Client: The target is a YhcH/YjgK/YiaL family protein from Enterococcus: MLFSSVQDLQKSLDLATDLAKVEEFIKNFTMDQFEAGTSIQVADNIKANLIEYQTKTQEEGFWEAHKKMIDVHYILQGSELADLDFTDSLEKGEYQPEREMYELFGEPSDTIRLDTTNNFLLLFPDEAHRTGVKVGESETLRKIVFKIEK

The starting minibinder is: RRADESVSATSSRDRARGLIFFTFRFASGREVRYRVRRLPGRLRATVTIEKDGREYTFALELSARKARALREPARLREFLRRNAENFARYLLQ

Co-folded model of the target and the binder:
């Protein structure tokens, strides 16, 4: 797992090919292009999902992990908490191949804040995350979730 | 297939600067390096990896709760080893 801002990513991650494509998409993205619930093909192996929701309590959310996809979460608006862990410290649910995910259960080993300043979260396969948790009061969150298949 | 399995780990410390360095080497020949700074109530690290003859550097920041849980050097080393395995696994292509 990796947490940074997009400016730090540019300085640090100049040329991982897939992450360079994600960065280029972000640089060219403006909020007038935002349409919640849509998915955009960025590259043959990369989709960008445009997501909007109201942030919620930790109990209202759920843990998930992926077996194949790398996630990149990029915050466009608002703030959320993300609970993080390695999957072997959590109780694993059944894999759902049509969703390319499985649910998990247990207490987080870490919780981070994502917002428009700290707006970038990279999650490898089998890295557990529970996102969408409210920082304070429930608020509208808008983000891009990139799915990278390697 | 265990190309992402750590085969060695080294560490060193710069006490004057409050830094700890870890290097994890993998069966693939890949290397992941951490520069860790302990701050009051948190940990901040820099992760360096090599891919295609180039080095890439990332920031890793841990909450106060996680920093306390990783106070013991062995627990910190194991956490970072686990973190490093994913970099090695997904960069061994």
């Amino acid at each position: 797992m990796l947490f940074s801002s997009v400016q730090d990513l540019q300085k640090s991650l100049d040329l991982a090919t897939d992450l360079a494509k994600v960065e280029e998409f972000i640089k060219n993205f403006t909020m007038d292009q935002f349409e919640a619930g849509t998915s955009i093909q960025v590259a043959d192996n990369i989709k960008a999902n445009l997501i909007e929701y109201q942030t919620k309590t930790q109990e209202e959310g759920f843990w998930e992990a992926h077996k194949k996809m790398i996630d990149v979460h990029y915050i466009l608006q608002g703030s959320e908490l993300a609970d993080l862990d390695f999957t072997d410290s959590l109780e694993k649910g059944e894999y759902q191949p049509e969703r390319e995910m499985y649910e998990l259960f247990g207490e987080p080993s870490d919780t981070i804040r994502l917002d428009t300043t700290n707006n970038f979260l990279l999650l490898f396969p089998d890295e557990a995350h529970r996102t969408g948790v409210k920082v304070g009061e429930s608020e509208t969150l808008r983000k891009i979730v990139f799915k990278i298949e390697k | 297939r265990r190309a992402d399995e750590s085969v060695s780990a080294t560490s060193s410390r710069d006490r004057a600067r409050g830094l700890i360095f870890f290097t994890f080497r993998f069966a693939s020949g890949r290397e992941v390096r951490y520069r860790v700074r302990r701050l009051p109530g948190r940990l901040r690290a820099t992760v360096t990896i090599e891919k295609d003859g180039r080095e890439y550097t990332f920031a890793l920041e841990l909450s106060a709760r996680k920093a306390r849980a990783l106070r013991e050097p062995a627990r910190l080393r194991e956490f970072l080893r686990r973190n490093a395995e994913n970099f090695a696994r997904y960069l061994l292509q």

Consultant: All structures and binding outcomes here are computed, not measured.

Client: The first round makes the binder swaps p.Tyr56Phe, p.Ala59Leu and p.Arg65Leu. Tyr56 rests on target Leu15, while Ala59 and Arg65 only graze the target. True or false: the variant would outperform the start.

Consultant: False, it is predicted to underperform. No reliable bound structure emerges, so the cause is unclear and the start remains the current lead.

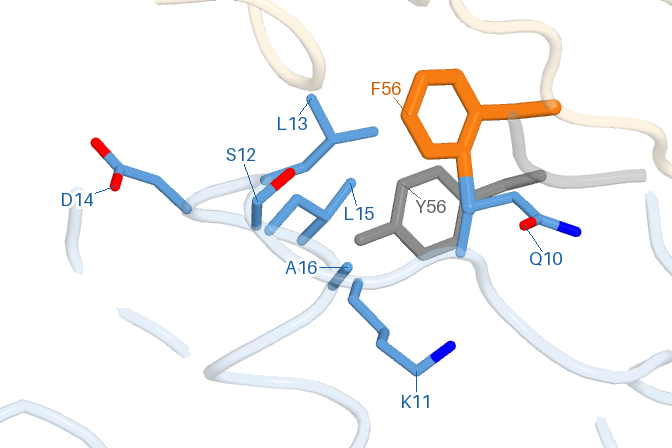
The p.Tyr56Phe swap near target Ser12 and Leu15, with the old side chain gray, the new one orange and target residues blue. Each close-up shows one of several predicted models, with close polar atoms joined by dashes; a bond that most other predictions lack is treated as absent in the text.

Client: Are p.Leu62Ile, p.Arg82Tyr and p.Asn83Lys neutral together? Leu62 brushes target Asp110. In the second helix, Arg82 meets target Phe86 and Asp88, and Asn83 hydrogen-bonds to target Met1's backbone.

Consultant: No, they are predicted to be detrimental, leaving the placement uncertain. Tyrosine cannot keep the salt bridge to Asp88, which may contribute.

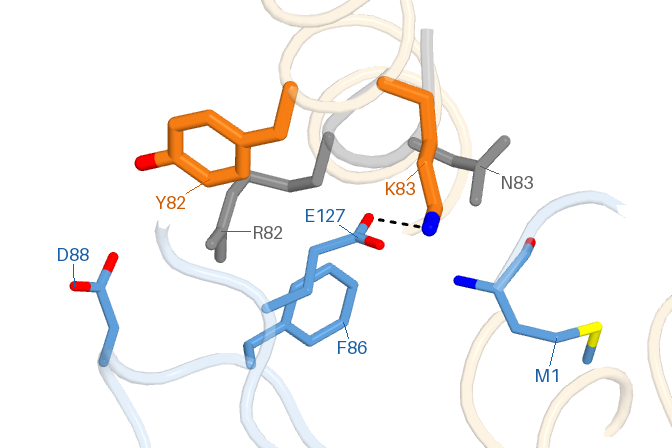
The p.Arg82Tyr and p.Asn83Lys swaps near target Met1, Phe86 and Asp88.

Client: Would binding be better or worse after p.Tyr56Arg, p.Leu62Phe and p.Ser63Gly? Tyr56 contacts target Leu15, Leu62 skims target Asp110, and Ser63 hydrogen-bonds to that aspartate.

Consultant: Neither, it should be similar, so the lead stands. Arg56 lies against target Ser12. Ser63's bond goes, but binder Arg65 gains one to target Pro108's backbone, perhaps compensating.

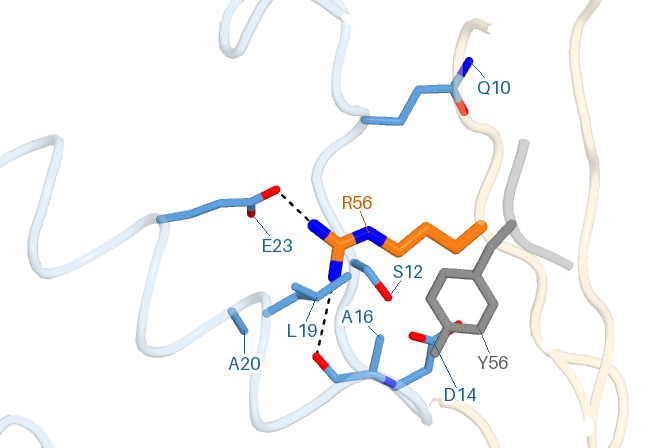
The p.Tyr56Arg swap near target Ser12 and Asp14.

Client: Should p.Ser63Asn, p.Asn83Asp and p.Asn86Ala be avoided? The old residues hydrogen-bond to target Asp110, Met1 and Glu127 respectively, and Asn86 also touches target Phe124.

Consultant: As a set, yes: predicted binding drops, with no dependable docking. Disturbing several polar contacts at once may be too much.

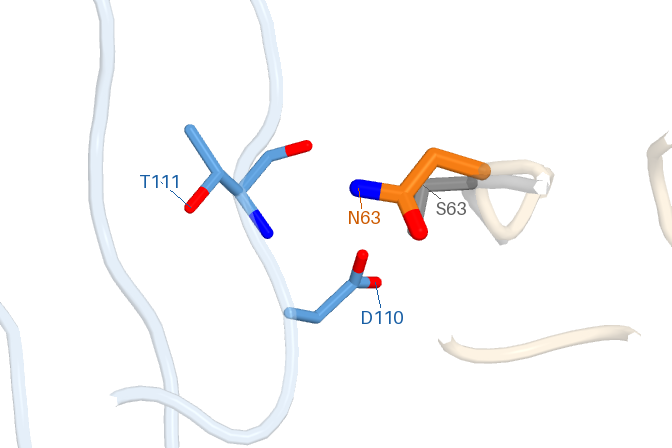
The p.Ser63Asn swap, overlaid on the lead's pose, beside target Asp110 and Thr111.

Client: Binder Lys66 contacts target Ser109 and Asp110, Asn86 bonds to target Glu127, and Tyr90 covers target Phe124 and Pro125. Statement: p.Lys66Ser, p.Asn86Glu and p.Tyr90Phe would impair recognition. True?

Consultant: True, modelled recognition is impaired, and the complex is ill-defined. Removing a positive charge and adding a negative one plausibly suits these acidic neighbors poorly.

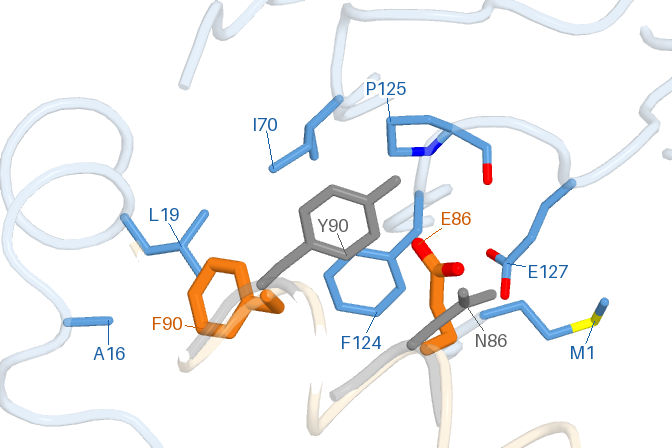
The p.Tyr90Phe and p.Asn86Glu swaps, overlaid on the lead's pose, near target Phe124, Pro125 and Glu127.

Client: Now p.Tyr90Asn alone, replacing the ring on target Phe124 and Pro125. True or false: it would beat the current lead.

Consultant: False, it is expected to fall short, without a trustworthy binding mode. Small, polar asparagine probably cannot cover that hydrophobic patch.

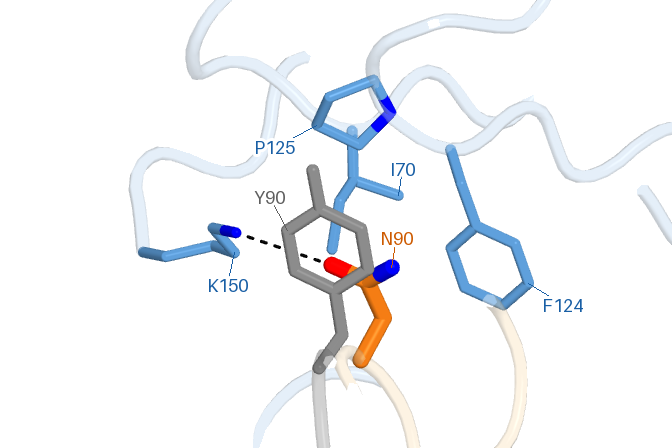
The p.Tyr90Asn swap near target Ile70, Phe124 and Pro125.

Client: Is p.Leu60Ile neutral? This strand residue hardly reaches target Met1.

Consultant: Yes, neutral in the prediction, and it is not kept. Ile60 nestles against target Leu2, suggesting that either aliphatic shape fits.

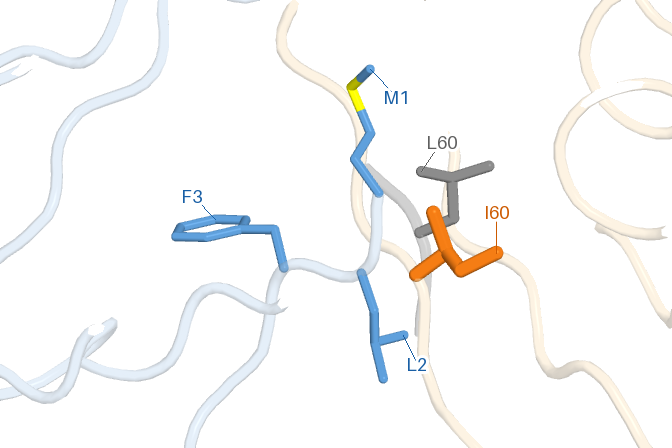
The p.Leu60Ile swap beside target Met1, Leu2 and Phe3.

Client: Better or worse after p.Phe58Ile, p.Arg82Glu and p.Phe87His? Binder Phe58 sits on target Leu2 and Leu13, Arg82 pairs with target Asp88, and Phe87 meets target Phe124.

Consultant: Worse, the prediction says, with no settled arrangement. Glu82 could repel Asp88, and histidine is a more polar partner for Phe124, but their effects cannot be separated.

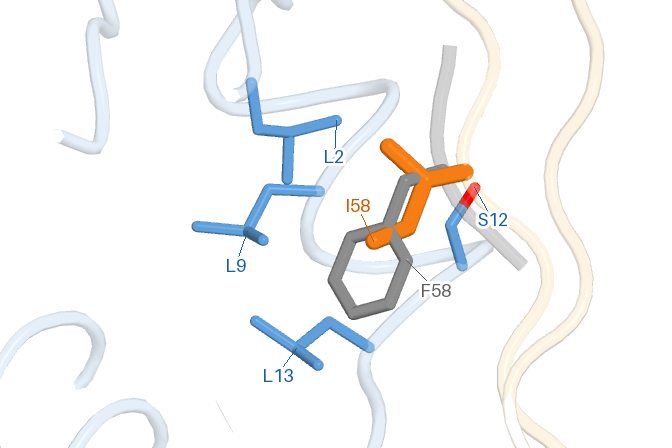
The p.Phe58Ile swap, overlaid on the lead's pose, near target Leu2, Leu9 and Leu13.

Client: Should p.Phe79Leu, p.Arg82Pro and p.Tyr90Leu be avoided? Phe79 and Arg82 lean on target Phe86, and Tyr90 on target Phe124 and Pro125.

Consultant: Together, yes: computed binding falls and the docking is uncertain. Proline may distort the helix, while the leucines offer less surface than the rings.

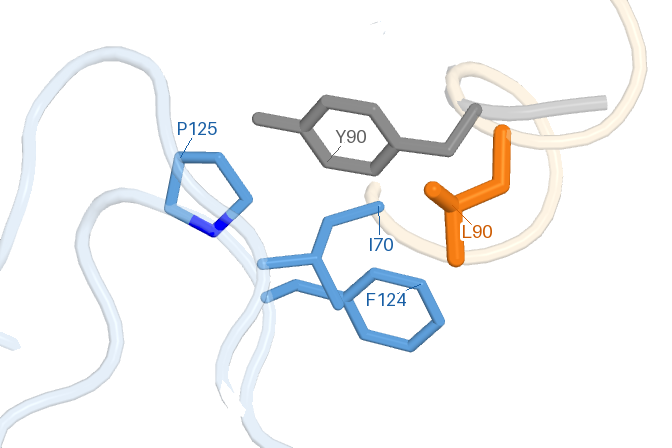
The p.Tyr90Leu swap, overlaid on the lead's pose, near target Ile70, Phe124 and Pro125.

Client: Ile49 has no lasting target contact, Tyr56 touches target Leu15, and Ala59, in a loop, grazes target Leu2 and Phe3. Statement: p.Ile49Phe, p.Tyr56Gly and p.Ala59Pro would impair recognition. True?

Consultant: Not true; predicted recognition improves greatly, and this becomes the current lead. Phe49 takes over Leu15 as Gly56 withdraws. Pro59 fits against target Ser4, Asp8 and Leu9, and binder Glu61 gains a backbone hydrogen bond with Phe3, though Asn86 loses its bond to target Glu127. Proline may stiffen the loop and help the strands pair, but the credit belongs to the set.

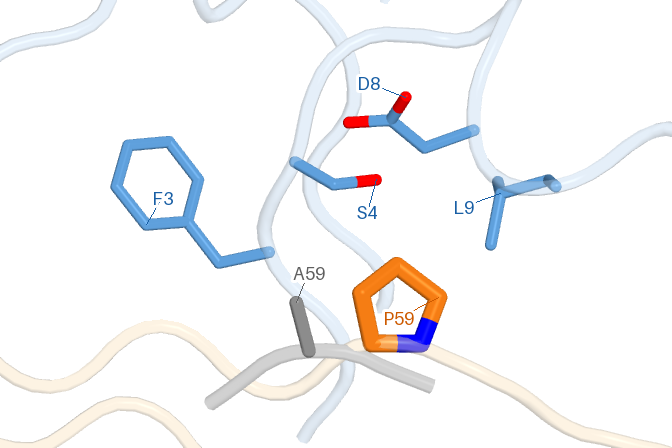
The p.Ala59Pro swap near target Ser4, Asp8 and Leu9.

Client: Next are p.Glu50Lys, p.Phe58Leu and p.Glu61Tyr. Glu50 makes no steady contact, Phe58 touches target Leu2, Leu9, Ser12 and Leu19, and Glu61 pairs with target Phe3. True or false: these would outperform the lead.

Consultant: True, they are predicted to, and all are carried forward. Tyr61 keeps the backbone bond and lies across Phe3 and Ser4. Leu58 contacts Leu2 and target Leu13, while Lys50 just skims target Leu15. Binder Leu91 and Leu92 reach target Leu122 and Leu15, so better hydrophobic packing may outweigh binder Arg54's lost salt bridge to target Asp14.

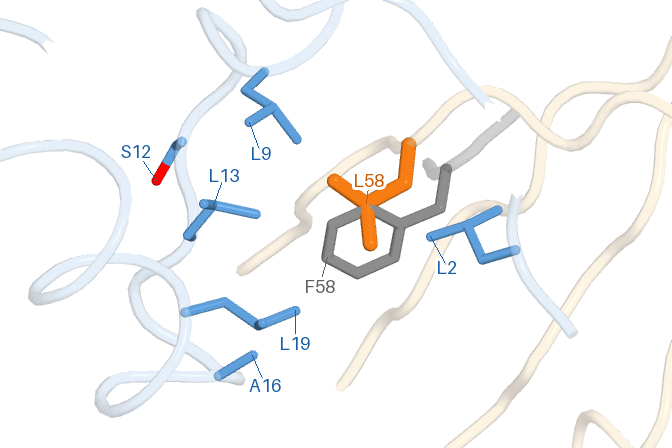
The p.Phe58Leu swap among target Leu2, Leu9, Leu13 and Leu19.

Client: Are p.Pro59Ala, p.Ala69Arg and p.Phe87Ile neutral? Pro59 touches target Ser4 and Asp8, Ala69 in the first helix has no steady partner, and Phe87 contacts target Leu2, Leu122 and Phe124.

Consultant: No, they are predicted to be detrimental. Arg69 bonds to target Ser109's backbone, but Ala59 retains only Asp8 and Ile87 only Phe124. The thinner packing is the likely cost.

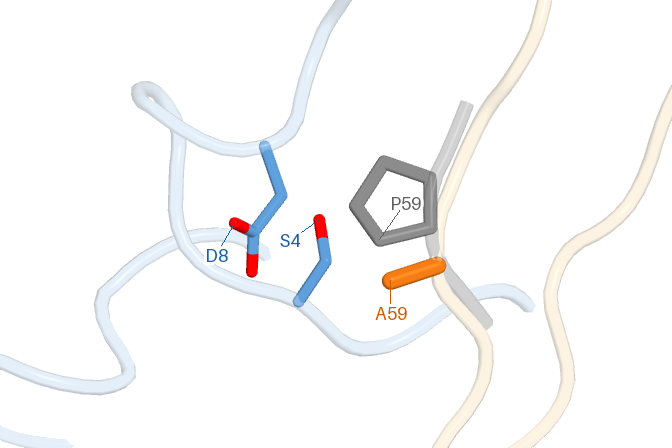
The p.Pro59Ala swap beside target Ser4 and Asp8.

Client: Better or worse after p.Arg54Gln, p.Pro59Gln and p.Lys66Glu? The old residues rest on target Leu15, Ser4 and Asp8, and Asp110 respectively.

Consultant: Far worse, as modelled. Both glutamines make only glancing contact, Glu66 puts a like charge beside Asp110, and binder Tyr61 loses its backbone bond to target Phe3. Repulsion and a looser loop could both matter.

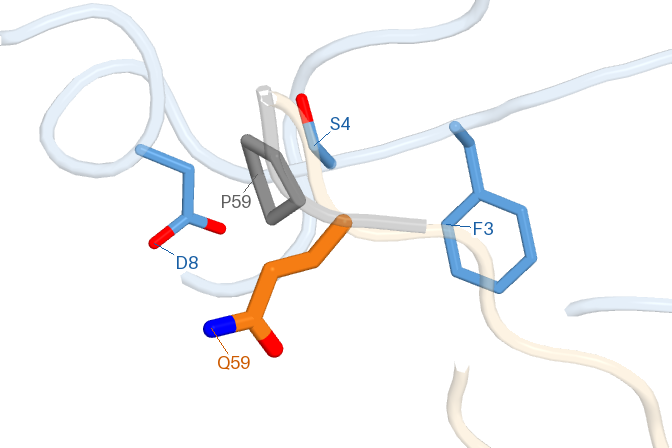
The p.Pro59Gln swap near target Phe3, Ser4 and Asp8.

Client: Should p.Gly56Tyr, p.Pro59Ala and p.Tyr61Glu be avoided? Gly56 grazes target Ser12 and Leu15, Pro59 meets target Ser4 and Asp8, and Tyr61 pairs with target Phe3.

Consultant: Yes, predicted binding drops sharply. Tyr56 gains contact with Leu15 and target Ala16, but Ala59 loosens and Glu61 disengages. Glu61 paired with Phe3 when Pro59 and Gly56 were present, so the pairing probably depends on its surroundings.

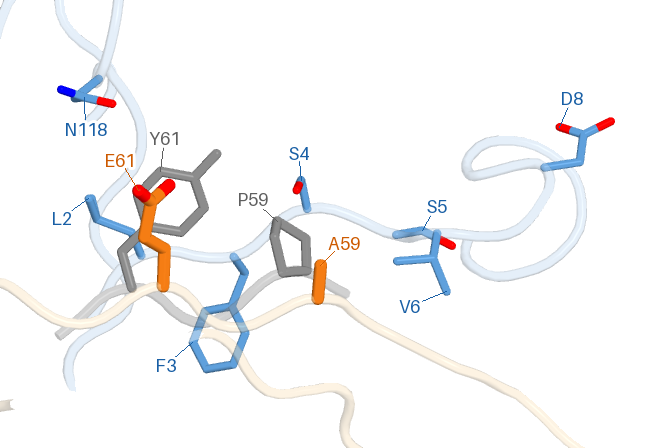
The p.Pro59Ala and p.Tyr61Glu swaps near target Phe3, Ser4 and Asp8.

Client: Binder Leu60 touches target Leu2, Tyr61 target Phe3 and Ser4, and Lys66 target Asp110. Statement: p.Leu60Arg, p.Tyr61Val and p.Lys66His would impair recognition. True?

Consultant: True, and severely in the prediction. His66 stays on Asp110, but Arg60 leaves Leu2, Val61 moves onto it, and the backbone bond to Phe3 disappears. The strand seems to shift, perhaps because arginine is ill-suited to a greasy site.

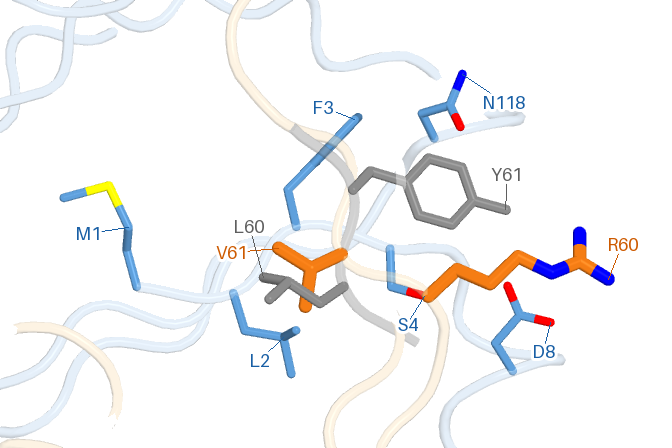
The p.Tyr61Val and p.Leu60Arg swaps near target Leu2, Phe3 and Ser4.

Client: Now p.Glu55Leu, p.Gly56Ala and p.Arg82Met. Glu55 and Gly56 brush target Leu15, and Arg82 forms salt bridges with target Asp88 and Asp126. True or false: the variant would beat the lead.

Consultant: False, it is expected to do much worse, with no credible bound structure. Methionine cannot form those bridges. Every variant replacing Arg82 has fared worse, though always alongside other swaps.

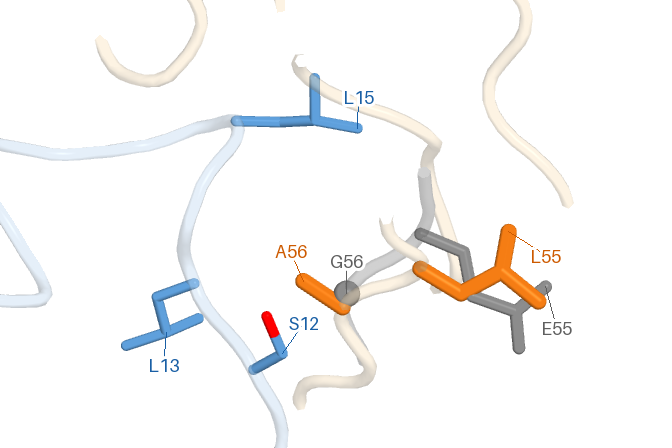
The p.Glu55Leu and p.Gly56Ala swaps, overlaid on the lead's pose, near target Ser12, Leu13 and Leu15.

Client: Is p.Ala69Arg neutral by itself? Ala69 has no regular contact with the target.

Consultant: No, it is predicted to be beneficial, and it is kept. Arg69 only grazes target Ser109, so its contacts do not explain the gain; positive charge near target Asp110 might help. Elsewhere, binder Pro59 gains a backbone hydrogen bond to target Ser4. The earlier loss with this swap therefore probably came from p.Pro59Ala, p.Phe87Ile or both.

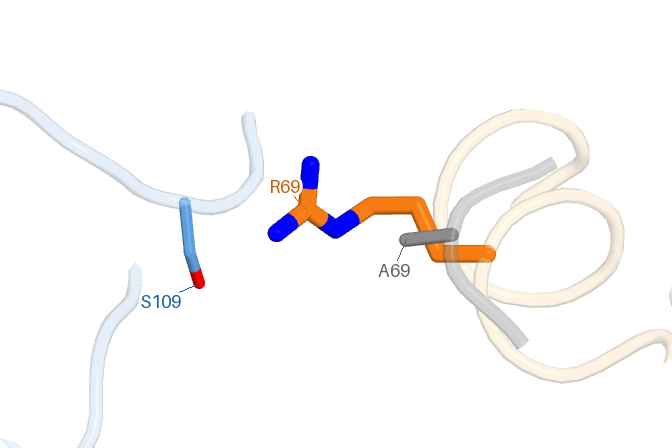
The p.Ala69Arg swap beside target Ser109.

Client: Which design is best overall, and what does this target want?

Consultant: That last variant, predicted to bind far better than the start, with a confidently modelled interface: RRADESVSATSSRDRARGLIFFTFRFASGREVRYRVRRLPGRLRATVTFKKDGREGTLPLYLSARKARRLREPARLREFLRRNAENFARYLLQ

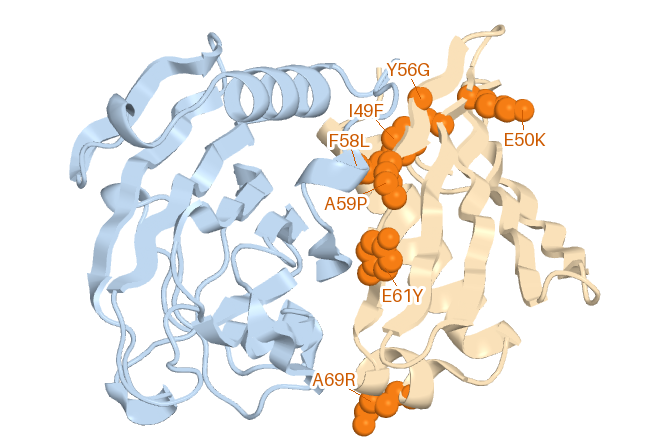
The final complex, with the target pale blue, the binder pale orange and side chains that differ from the start as orange spheres.

The predictions favor a binder strand paired with target Phe3, with Pro59 in the preceding loop, aliphatic side chains at 58 and 60, and tyrosine at 61. They favor Phe49 on target Leu15, combined with glycine at 56. On the second helix, they favor aromatics at 79, 87 and 90, covering target Phe86, Leu122, Phe124 and Pro125. Positive residues suit the acidic surroundings: Arg82 by target Asp88 and Asp126, and Lys66 and Arg69 around target Ser109 and Asp110.

They disfavor acids at 66 or 82, a charge at 60, replacing Pro59 and shrinking the helix's aromatics. Among the consequential swaps, only p.Tyr90Asn and p.Ala69Arg appear alone, so the other preferences are inferred from combinations.